Researcher: What surface does this antibody Fv cover?

Modeller: Strands bearing many hydrophobic side chains, plus neighbouring helices and charged loops, on the KH-like domain of the GTPase Der from Chloroflexus aggregans. Every structure and binding effect here comes from a prediction model, not a laboratory test.

Researcher: The target sequence is: KRIPTSELNNFLREVVVQQPPMAVKKGAHLRLYYAVQPQTEPPVFLFFANDSELVHWSYARYLENRLRERYGFQGTPIVIVFRSRE

The starting design is: VH: QVQLVQSGAEVKKPGSSVKVSCKASGGTSINFQISWVRQAPGQGLEYLGWIYTYHNFPKYNEKFKGRVTITADKSTSTAYMELSSLRSEDTAVYYCARRSSSSKGSRKSKYYWGQGTMVTVSS VL: DVVMTQSPLSLPVTLGQPASISCRSSQSLVEGDGITYLYWFQQRPGQSPRRLIYKASNRDSGVPDRFSGSGSGTDFTLKISRVEAEDVGVYYCMQDDLLDETFGQGTKLEIK

In silico complex, binder last:
Amino acid sequence: KRIPTSELNNFLREVVVQQPPMAVKKGAHLRLYYAVQPQTEPPVFLFFANDSELVHWSYARYLENRLRERYGFQGTPIVIVFRSRE
Amino acid sequence: QVQLVQSGAEVKKPGSSVKVSCKASGGTSINFQISWVRQAPGQGLEYLGWIYTYHNFPKYNEKFKGRVTITADKSTSTAYMELSSLRSEDTAVYYCARRSSSSKGSRKSKYYWGQGTMVTVSS
Amino acid sequence: DVVMTQSPLSLPVTLGQPASISCRSSQSLVEGDGITYLYWFQQRPGQSPRRLIYKASNRDSGVPDRFSGSGSGTDFTLKISRVEAEDVGVYYCMQDDLLDETFGQGTKLEIK
């Protein structure tokens, strides 16, 4: 199953509004700009961030759970990768 | 500063395996990607695969699928590349490389390379 | 599979003169976000590679302004406006299709 890029990015905007990433100490704040699904078996989702090192494990799990709920991936291994947008 | 330190040079016989380590230091993220690239003497750079450490998820160059295994240990921030059924053509310097976020106070990202590990396959 | 083709493969240049290296991909490198994931690396003799240019035209920090990248779609160029002795080495373009990385064959830059 492949999610169209436009649909995936609407999803990203919605879930970030529902639960914004926590402010990181020392003035850094995670921002997620864009998402793609480059692979389907297993599903791989690539999220572009201002700084991939700002991603806390709990936020990664939040995104993973929202993907499973929205798109029916319950019980399916999925892979979430964060890259810095540059 | 992210720094990538690789294990030392190895001399191996044909048919054996080699496992090269790549220890990352200086980053704080649990989620990073390590790419593996090799360079035979006098030749260009050749991509082998990468691993994303959060899921321990490897992606392999199809050319090497079946002979290469890439793994990671999150607790030590170390990635490993193992190449099996070695042949003389596998003699090369093996590099790990990592994308990293911009430096503190800057939005420029950096791309870091390890120092390389020479693997020599000879009878 | 994306194929990356560099030309020339060998580039002798007189000190102080410009140099130009071409890189062509078998398919467009512009992703759905409008960004071109094309990179240039320099490898000096005996050293690990280092990145010079990211996203086709952006210099990494610490890279002299005599280096510039240009191009879009399938055709890309790395230019050195005035070659210096320290520029000797092999230059590689690389594409990143968000799953796999592909390098060009390399261009060996030498001083005449």
């Amino acid at each position: 199953k492949r999610i169209p890029t436009s649909e995936l990015n609407n999803f990203l905007r919605e879930v970030v509004v529902q639960q914004p990433p926590m402010a990181v100490k020392k003035g850094a704040h995670l921002r997620l700009y864009y998402a793609v699904q480059p692979q389907t078996e297993p599903p791989v989702f690539l999220f572009f961030a201002n700084d991939s090192e700002l991603v806390h494990w709990s936020y990664a799990r939040y995104l993973e759970n929202r993907l499973r709920e929205r798109y029916g991936f319950q019980g399916t291994p999925i892979v979430i990768v964060f890259r810095s947008r540059e | 500063q992210v720094q990538l330190v690789q294990s030392g040079a190895e001399v191996k016989k044909p048919g054996s395996s080699v496992k090269v380590s790549c220890k990352a230091s200086g980053g704080t993220s649990i989620n990073f990607q390590i790419s593996w690239v090799r360079q035979a003497p006098g030749q260009g750079l050749e991509y082998l695969g990468w691993i994303y450490t959060y899921h321990n998820f490897p992606k392999y160059n199809e050319k090497f699928k079946g002979r290469v295994t890439i793994t990671a240990d999150k607790s030590t921030s170390t990635a490993y590349m193992e190449l099996s059924s070695l042949r003389s053509e596998d003699t090369a310097v093996y590099y790990c490389a990592r994308r990293s976020s911009s430096s503190k106070g800057s939005r420029k990202s950096k791309y870091y390379w390890g120092q390389g590990t020479m693997v020599t396959v000879s009878s | 599979d994306v194929v990356m083709t560099q030309s020339p493969l060998s580039l002798p240049v007189t000190l102080g003169q410009p140099a130009s290296i071409s890189c062509r991909s078998s398919q467009s490198l512009v992703e759905g976000d409008g960004i071109t994931y094309l990179y240039w690396f320099q490898q000096r003799p005996g050293q690990s590679p280092r990145r010079l240019i990211y996203k086709a035209s952006n210099r990494d920090s610490g890279v002299p302004d005599r280096f510039s990248g240009s191009g879009s779609g399938t055709d890309f160029t790395l230019k050195i406006s005035r070659v210096e002795a320290e520029d000797v080495g092999v230059y590689y373009c690389m594409q990143d299709d968000l799953l796999d990385e592909t390098f060009g064959q390399g261009t060996k830059l030498e001083i005449k």

Modeller: Numbering is sequential along each chain. Binder residues are marked VH or VL, and all others are the target's.

Researcher: VH Thr28 to Ser, VH Gln33 to Ser, VH Arg99 to Gly and VL Asp33 to Glu: good idea or bad?

Modeller: Bad; predicted binding drops sharply. Originally, VH Thr28, VH Gln33 and VL Asp33 hydrogen-bond to Glu53, Arg83 and Tyr34 respectively. This candidate has no reliable placement, so the cause is unclear.

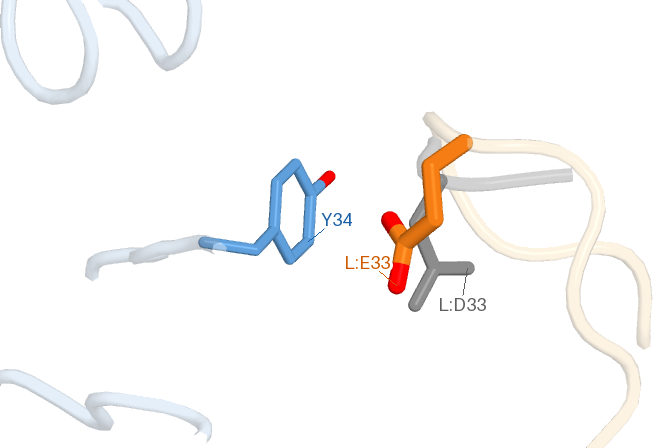
VL Asp33 to Glu near Tyr34, overlaid on the earlier pose, with the old side chain gray, the new orange and the target blue. Here and below, any dashes link polar atoms that lie close in one sampled model; the text follows the consensus of the predictions, so the two can differ.

Researcher: Can I order VH Arg99 to Lys with VL Ile35 to Val without losing binding?

Modeller: No, expect a large loss. Lysine keeps the positive charge that sits near Arg83, and VL Ile35 only grazes Arg85, so the old contacts don't explain why the docking becomes uncertain.

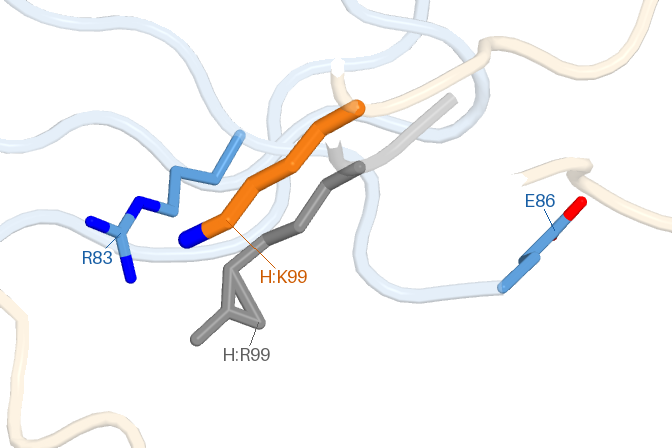
VH Arg99 to Lys, with Arg83 and Glu86.

Researcher: What happens with VH His55 to Asn and VH Arg99 to Lys?

Modeller: Predicted binding gets much weaker. The histidine lies against Val79 and Ile80 and hydrogen-bonds to the latter's backbone. No dependable complex shows what replaces that.

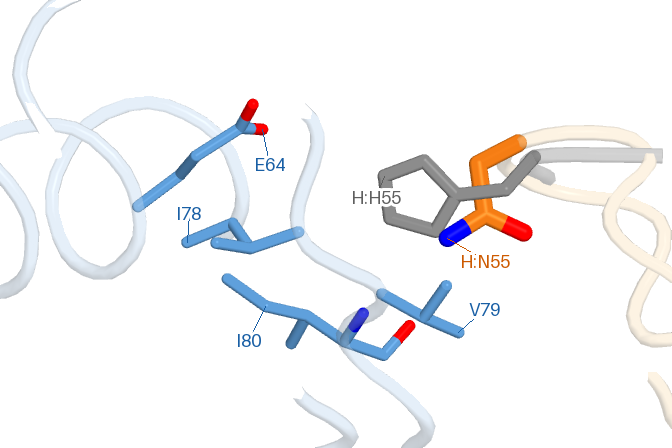
VH His55 to Asn, with Val79 and Ile80.

Researcher: VH Arg107 to Gly and VL Asp33 to Glu: good or bad?

Modeller: Good; predicted affinity rises, and this becomes the baseline. VL Glu33 still rests on Tyr34 but loses its backbone hydrogen bond, while VH Ser102 gains one to Asn50's backbone. Neither residue at VH 107 holds the target steadily, so any benefit from glycine may come through loop shape.

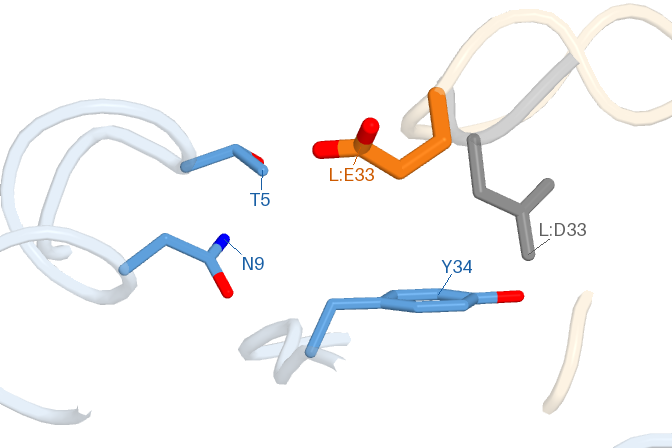
VL Asp33 to Glu, with Thr5, Asn9 and Tyr34.

Researcher: Can I safely order VH Tyr52 to Val with VH Phe57 to Leu?

Modeller: No, binding is predicted to drop. Valine keeps Val81 but loses Ile80 and the bond to Phe82's backbone; leucine keeps Val79 but loses Pro42 and Val44. Smaller side chains apparently cover this hydrophobic patch less well, despite new packing by neighbours.

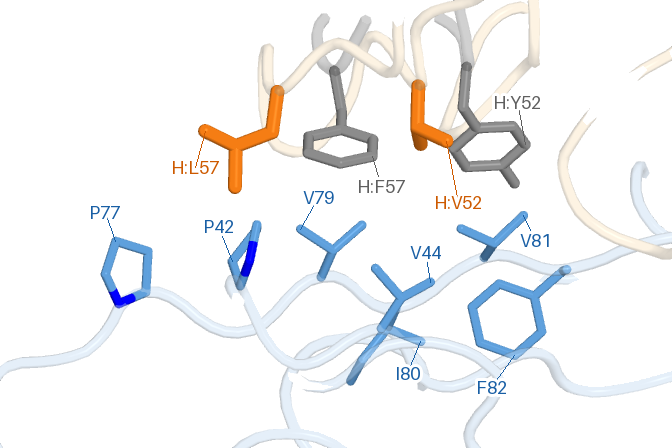
VH Tyr52 to Val and VH Phe57 to Leu, with Val44, Val79 and Val81.

Researcher: What if we go with VH His55 to Asn and VL Glu101 to Tyr?

Modeller: Predicted binding is roughly unchanged, so the baseline stays. Asparagine hydrogen-bonds to the backbones of Ile78 and Ile80, plausibly standing in for histidine. The tyrosine, like the glutamate, finds no lasting partner.

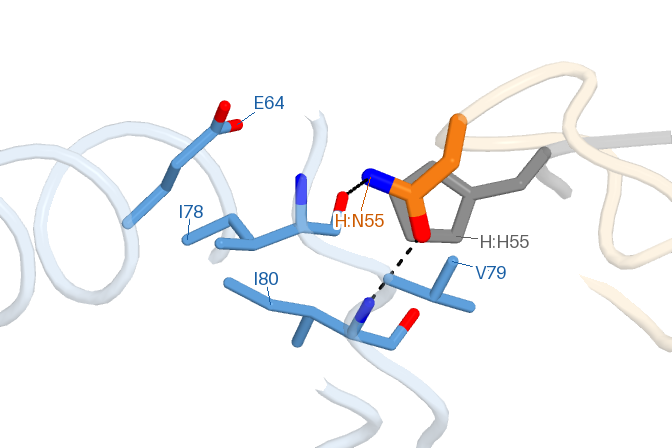
VH His55 to Asn, with Ile78, Val79 and Ile80.

Researcher: VH Arg99 to Gly, VH Lys108 to Asp, VL Tyr37 to Leu and VL Leu98 to Phe: good or bad?

Modeller: Bad; computed binding falls steeply, with no trustworthy arrangement. VL Tyr37 touches Phe48 and makes a hydrogen bond to Tyr34 that leucine's side chain cannot, and VL Leu98 meets Leu46. No mutation can be blamed alone.

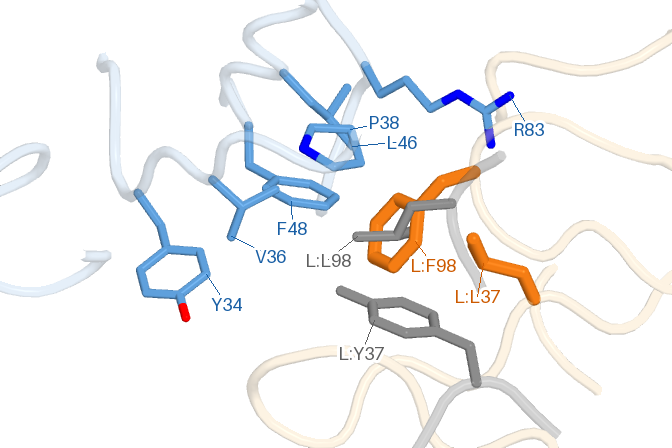
VL Leu98 to Phe and VL Tyr37 to Leu, with Tyr34, Leu46 and Phe48.

Researcher: Can I order VH Arg98 to Gly with VH Ser101 to Thr without worry?

Modeller: No, expect far weaker binding and an unsettled complex. Both original residues sit by Glu53, the arginine only brushing it. Removing positive charge or adding bulk beside that acid could be responsible.

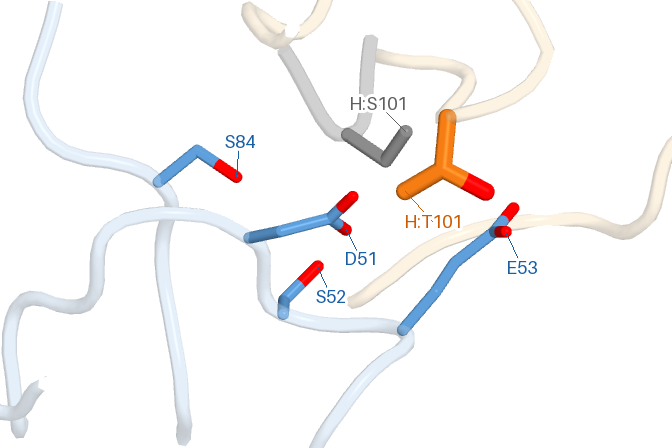
VH Ser101 to Thr, overlaid on the earlier pose near Asp51 and Glu53.

Researcher: What do VH Gln33 to Asn and VH Tyr54 to His do?

Modeller: Modelled binding weakens. Tyrosine leans on Trp57 and Ala60 in a helix, whereas the smaller histidine hardly reaches Ala60. Contact at VH 33 is marginal either way, and VH Tyr52 loses its bond to Phe82.

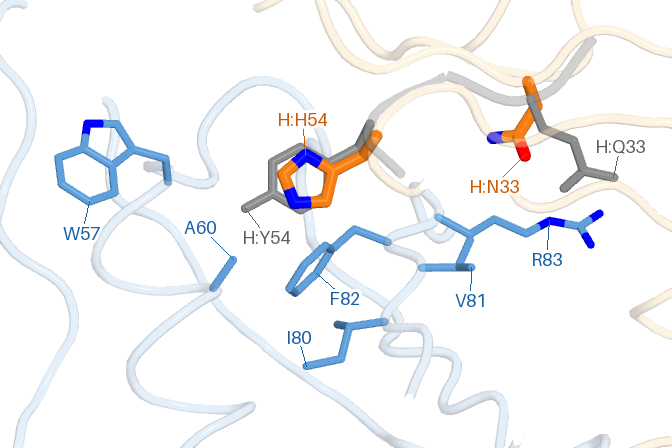
VH Tyr54 to His and VH Gln33 to Asn, with Trp57, Ala60 and Arg83.

Researcher: VH His55 to Glu and VH Phe57 to Lys: good or bad?

Modeller: Bad; predicted binding plunges, and the Fv cannot be placed convincingly. Both put charges where rings cover hydrophobic residues, including Val44, Val79 and Ile80, and burying charge there is probably costly.

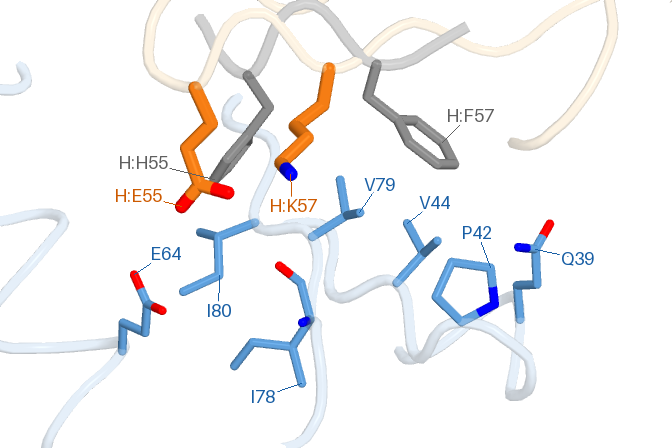
VH His55 to Glu and VH Phe57 to Lys, with Val44, Val79 and Ile80.

Researcher: Can I order VL Gly32 to Pro with VL Asp96 to Asn and keep binding?

Modeller: Yes, binding is predicted to improve, and both join the baseline. Proline settles against Tyr34 and Phe48, where glycine has no stable contact. Asparagine swaps a salt bridge with Arg83 for hydrogen bonds. The VH CDR3 loop also gains contacts with Asp51, Glu53 and Leu54, so the credit cannot be assigned.

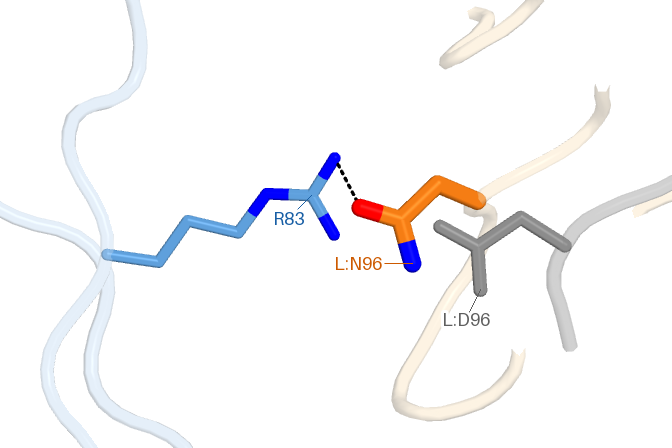
VL Asp96 to Asn, with Arg83.

Researcher: What happens with VH Arg99 to Lys, VL Tyr54 to Arg, VL Leu98 to Tyr and VL Glu101 to Tyr?

Modeller: Predicted binding improves, and all are carried forward. VH Lys99 trades a Glu86 salt bridge and like-charge proximity to Arg83 for hydrogen bonds to the Ser84 and Glu86 backbones. VL Arg54, in the framework, adds a salt bridge to that position's packing on Glu86. VL Tyr98 spreads beyond Pro38 onto Val36, Leu46 and Phe48, and VL Tyr101 now hydrogen-bonds to Arg83. The same lysine appears in earlier losing candidates, so its context probably matters.

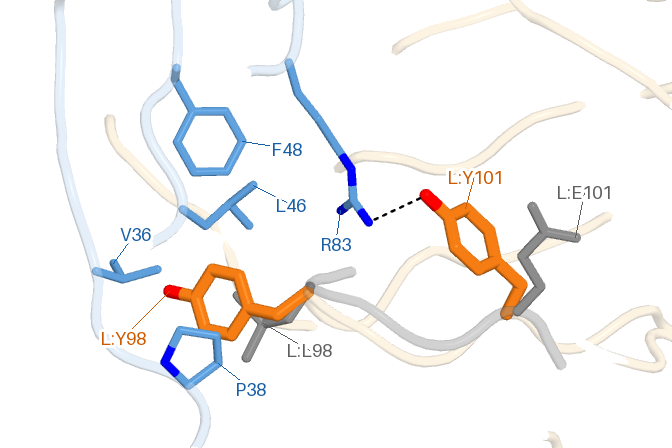
VL Leu98 to Tyr and VL Glu101 to Tyr, with Val36, Leu46, Phe48 and Arg83.

Researcher: VH Tyr54 to Asp and VH Ser100 to Tyr: good or bad?

Modeller: Bad; expected binding is far lower, with no clear docking. Aspartate puts charge where a ring meets Ala60, and tyrosine may crowd the spot where serine hydrogen-bonds to Glu53.

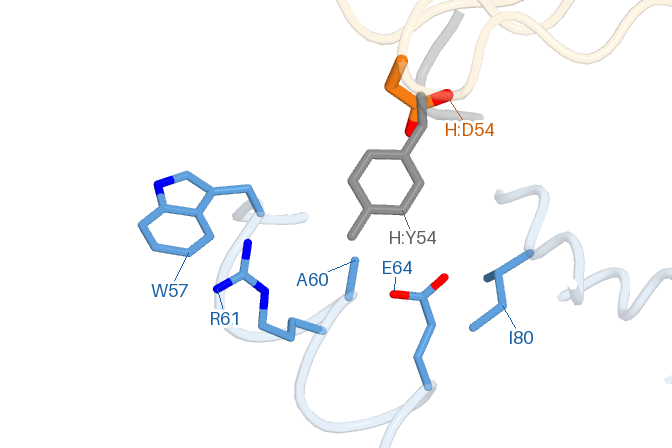
VH Tyr54 to Asp, overlaid on the earlier pose near Trp57, Ala60 and Glu64.

Researcher: Can I safely order VH Tyr54 to Phe, VH Phe57 to Tyr, VH Ser100 to Thr and VL Arg54 to Asn?

Modeller: No, a large drop is predicted. The VH replacements keep their contacts, with VH Phe54 adding Trp57, but asparagine gives up the Glu86 salt bridge. That loss is the likeliest cause, though it isn't isolated.

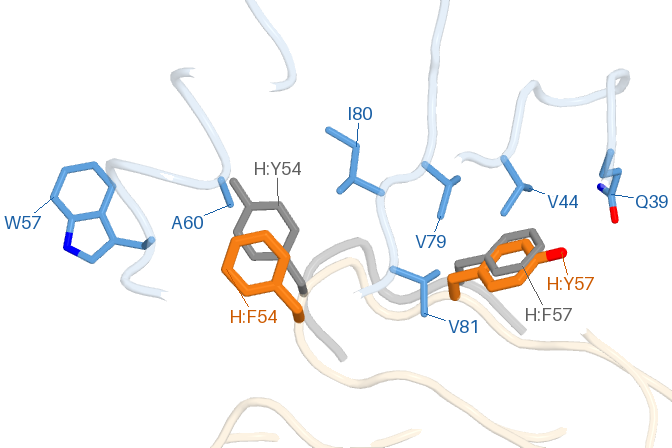
VH Tyr54 to Phe and VH Phe57 to Tyr, with Val44, Trp57, Ala60 and Val79.

Researcher: What if we take VH Lys104 to Asn and VL Tyr101 to Gln?

Modeller: Computed binding gets weaker. Lysine's packing on Leu54 and tyrosine's bond to Arg83 both disappear, perhaps because the replacements are too short. VH Gln33 also lets go of Arg83.

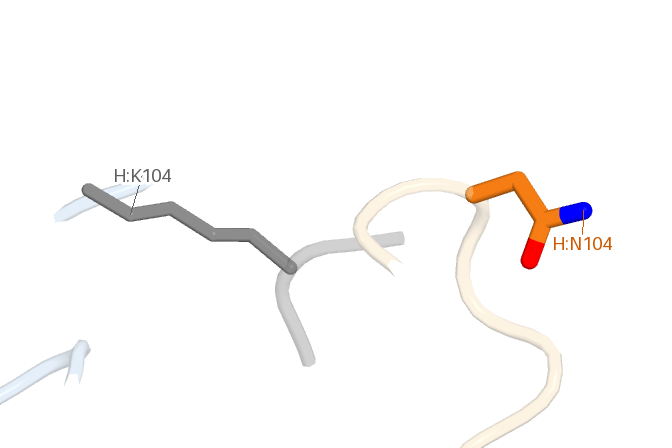
VH Lys104 to Asn, with the old binder overlaid on the new pose.

Researcher: VH Phe57 to Glu and VL Tyr98 to Phe: good or bad?

Modeller: Bad; predicted binding falls a long way, and no reliable complex emerges. Glutamate brings charge to the site on Val44 and Val79, which probably suits it poorly. Phenylalanine keeps a ring for the patch around Leu46 and Phe48 but lacks the hydroxyl, so either mutation could contribute.

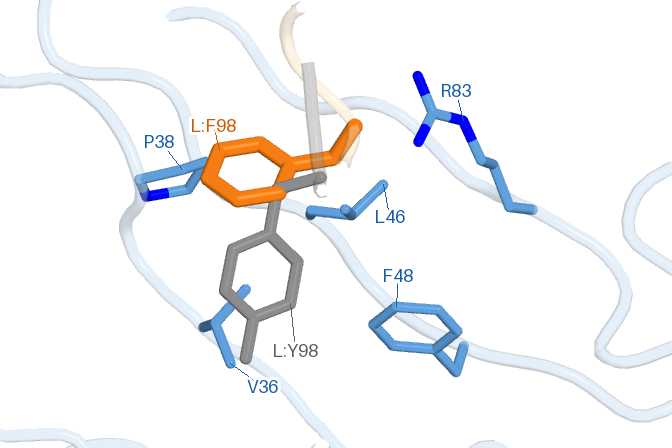
VL Tyr98 to Phe, overlaid on the earlier pose near Val36, Pro38, Leu46 and Phe48.

Researcher: Can I order VH Gly107 to Ile with VL Tyr101 to Trp without losing binding?

Modeller: No, predicted binding drops. Isoleucine, like glycine, only skims Glu86. Tryptophan lacks tyrosine's hydroxyl and loses the Arg83 bond, as glutamine does, suggesting that bond matters. Contacts from VH Ser101 to Glu53 and VH Lys104 to Leu54 go too.

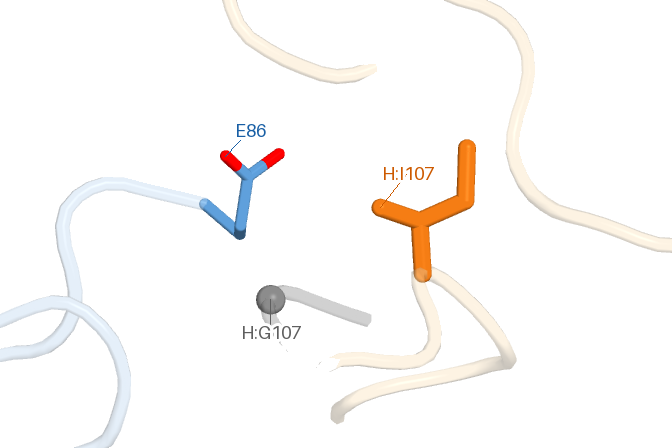
VH Gly107 to Ile near Glu86, with the old binder overlaid on the new pose.

Researcher: Which design comes out best overall?

Modeller: The one with VH Lys99 and Gly107, and VL Pro32, Glu33, Arg54, Asn96, Tyr98 and Tyr101. It is predicted to bind far better than the start, with a confidently modelled interface. Its sequence is: VH: QVQLVQSGAEVKKPGSSVKVSCKASGGTSINFQISWVRQAPGQGLEYLGWIYTYHNFPKYNEKFKGRVTITADKSTSTAYMELSSLRSEDTAVYYCARKSSSSKGSGKSKYYWGQGTMVTVSS VL: DVVMTQSPLSLPVTLGQPASISCRSSQSLVEPEGITYLYWFQQRPGQSPRRLIRKASNRDSGVPDRFSGSGSGTDFTLKISRVEAEDVGVYYCMQNDYLDYTFGQGTKLEIK

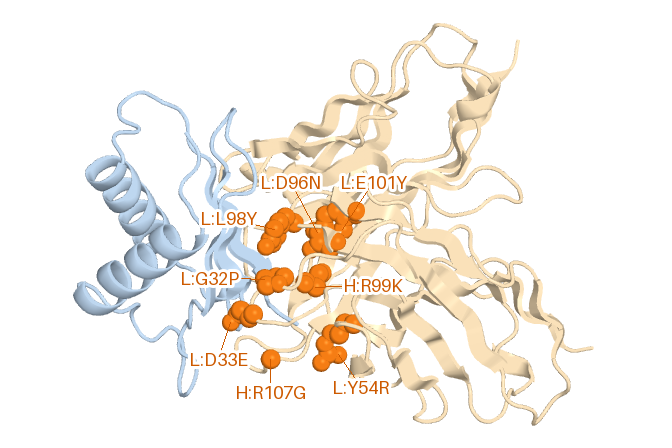
The final complex, with the target pale blue, the binder pale orange and the side chains that differ from the start as orange spheres.

Researcher: So what does this target want from a binder?

Modeller: The predictions favor rings over its hydrophobic surfaces: VH Tyr52 and VH Phe57 on Val44 and the Val79 to Val81 strand, VH Tyr54 on Ala60, and VL Pro32, VL Tyr37 and VL Tyr98 around Phe48. VH 55 suits histidine or asparagine, either of which hydrogen-bonds to Ile80's backbone.

At the charged residues, they favor VH Arg98 and small serines at VH 100 and 101 for Glu53, VH Lys99 and VL Arg54 for Glu86, and neutral hydrogen-bonding partners for Arg83, namely VH Gln33, VL Asn96 and VL Tyr101.

They disfavor charge at VH 54, 55 or 57, smaller replacements for the VH CDR2 tyrosines and phenylalanine, extra bulk beside Glu53, and losing the VL Arg54 salt bridge. Every candidate combines mutations, so each single-position preference remains an inference.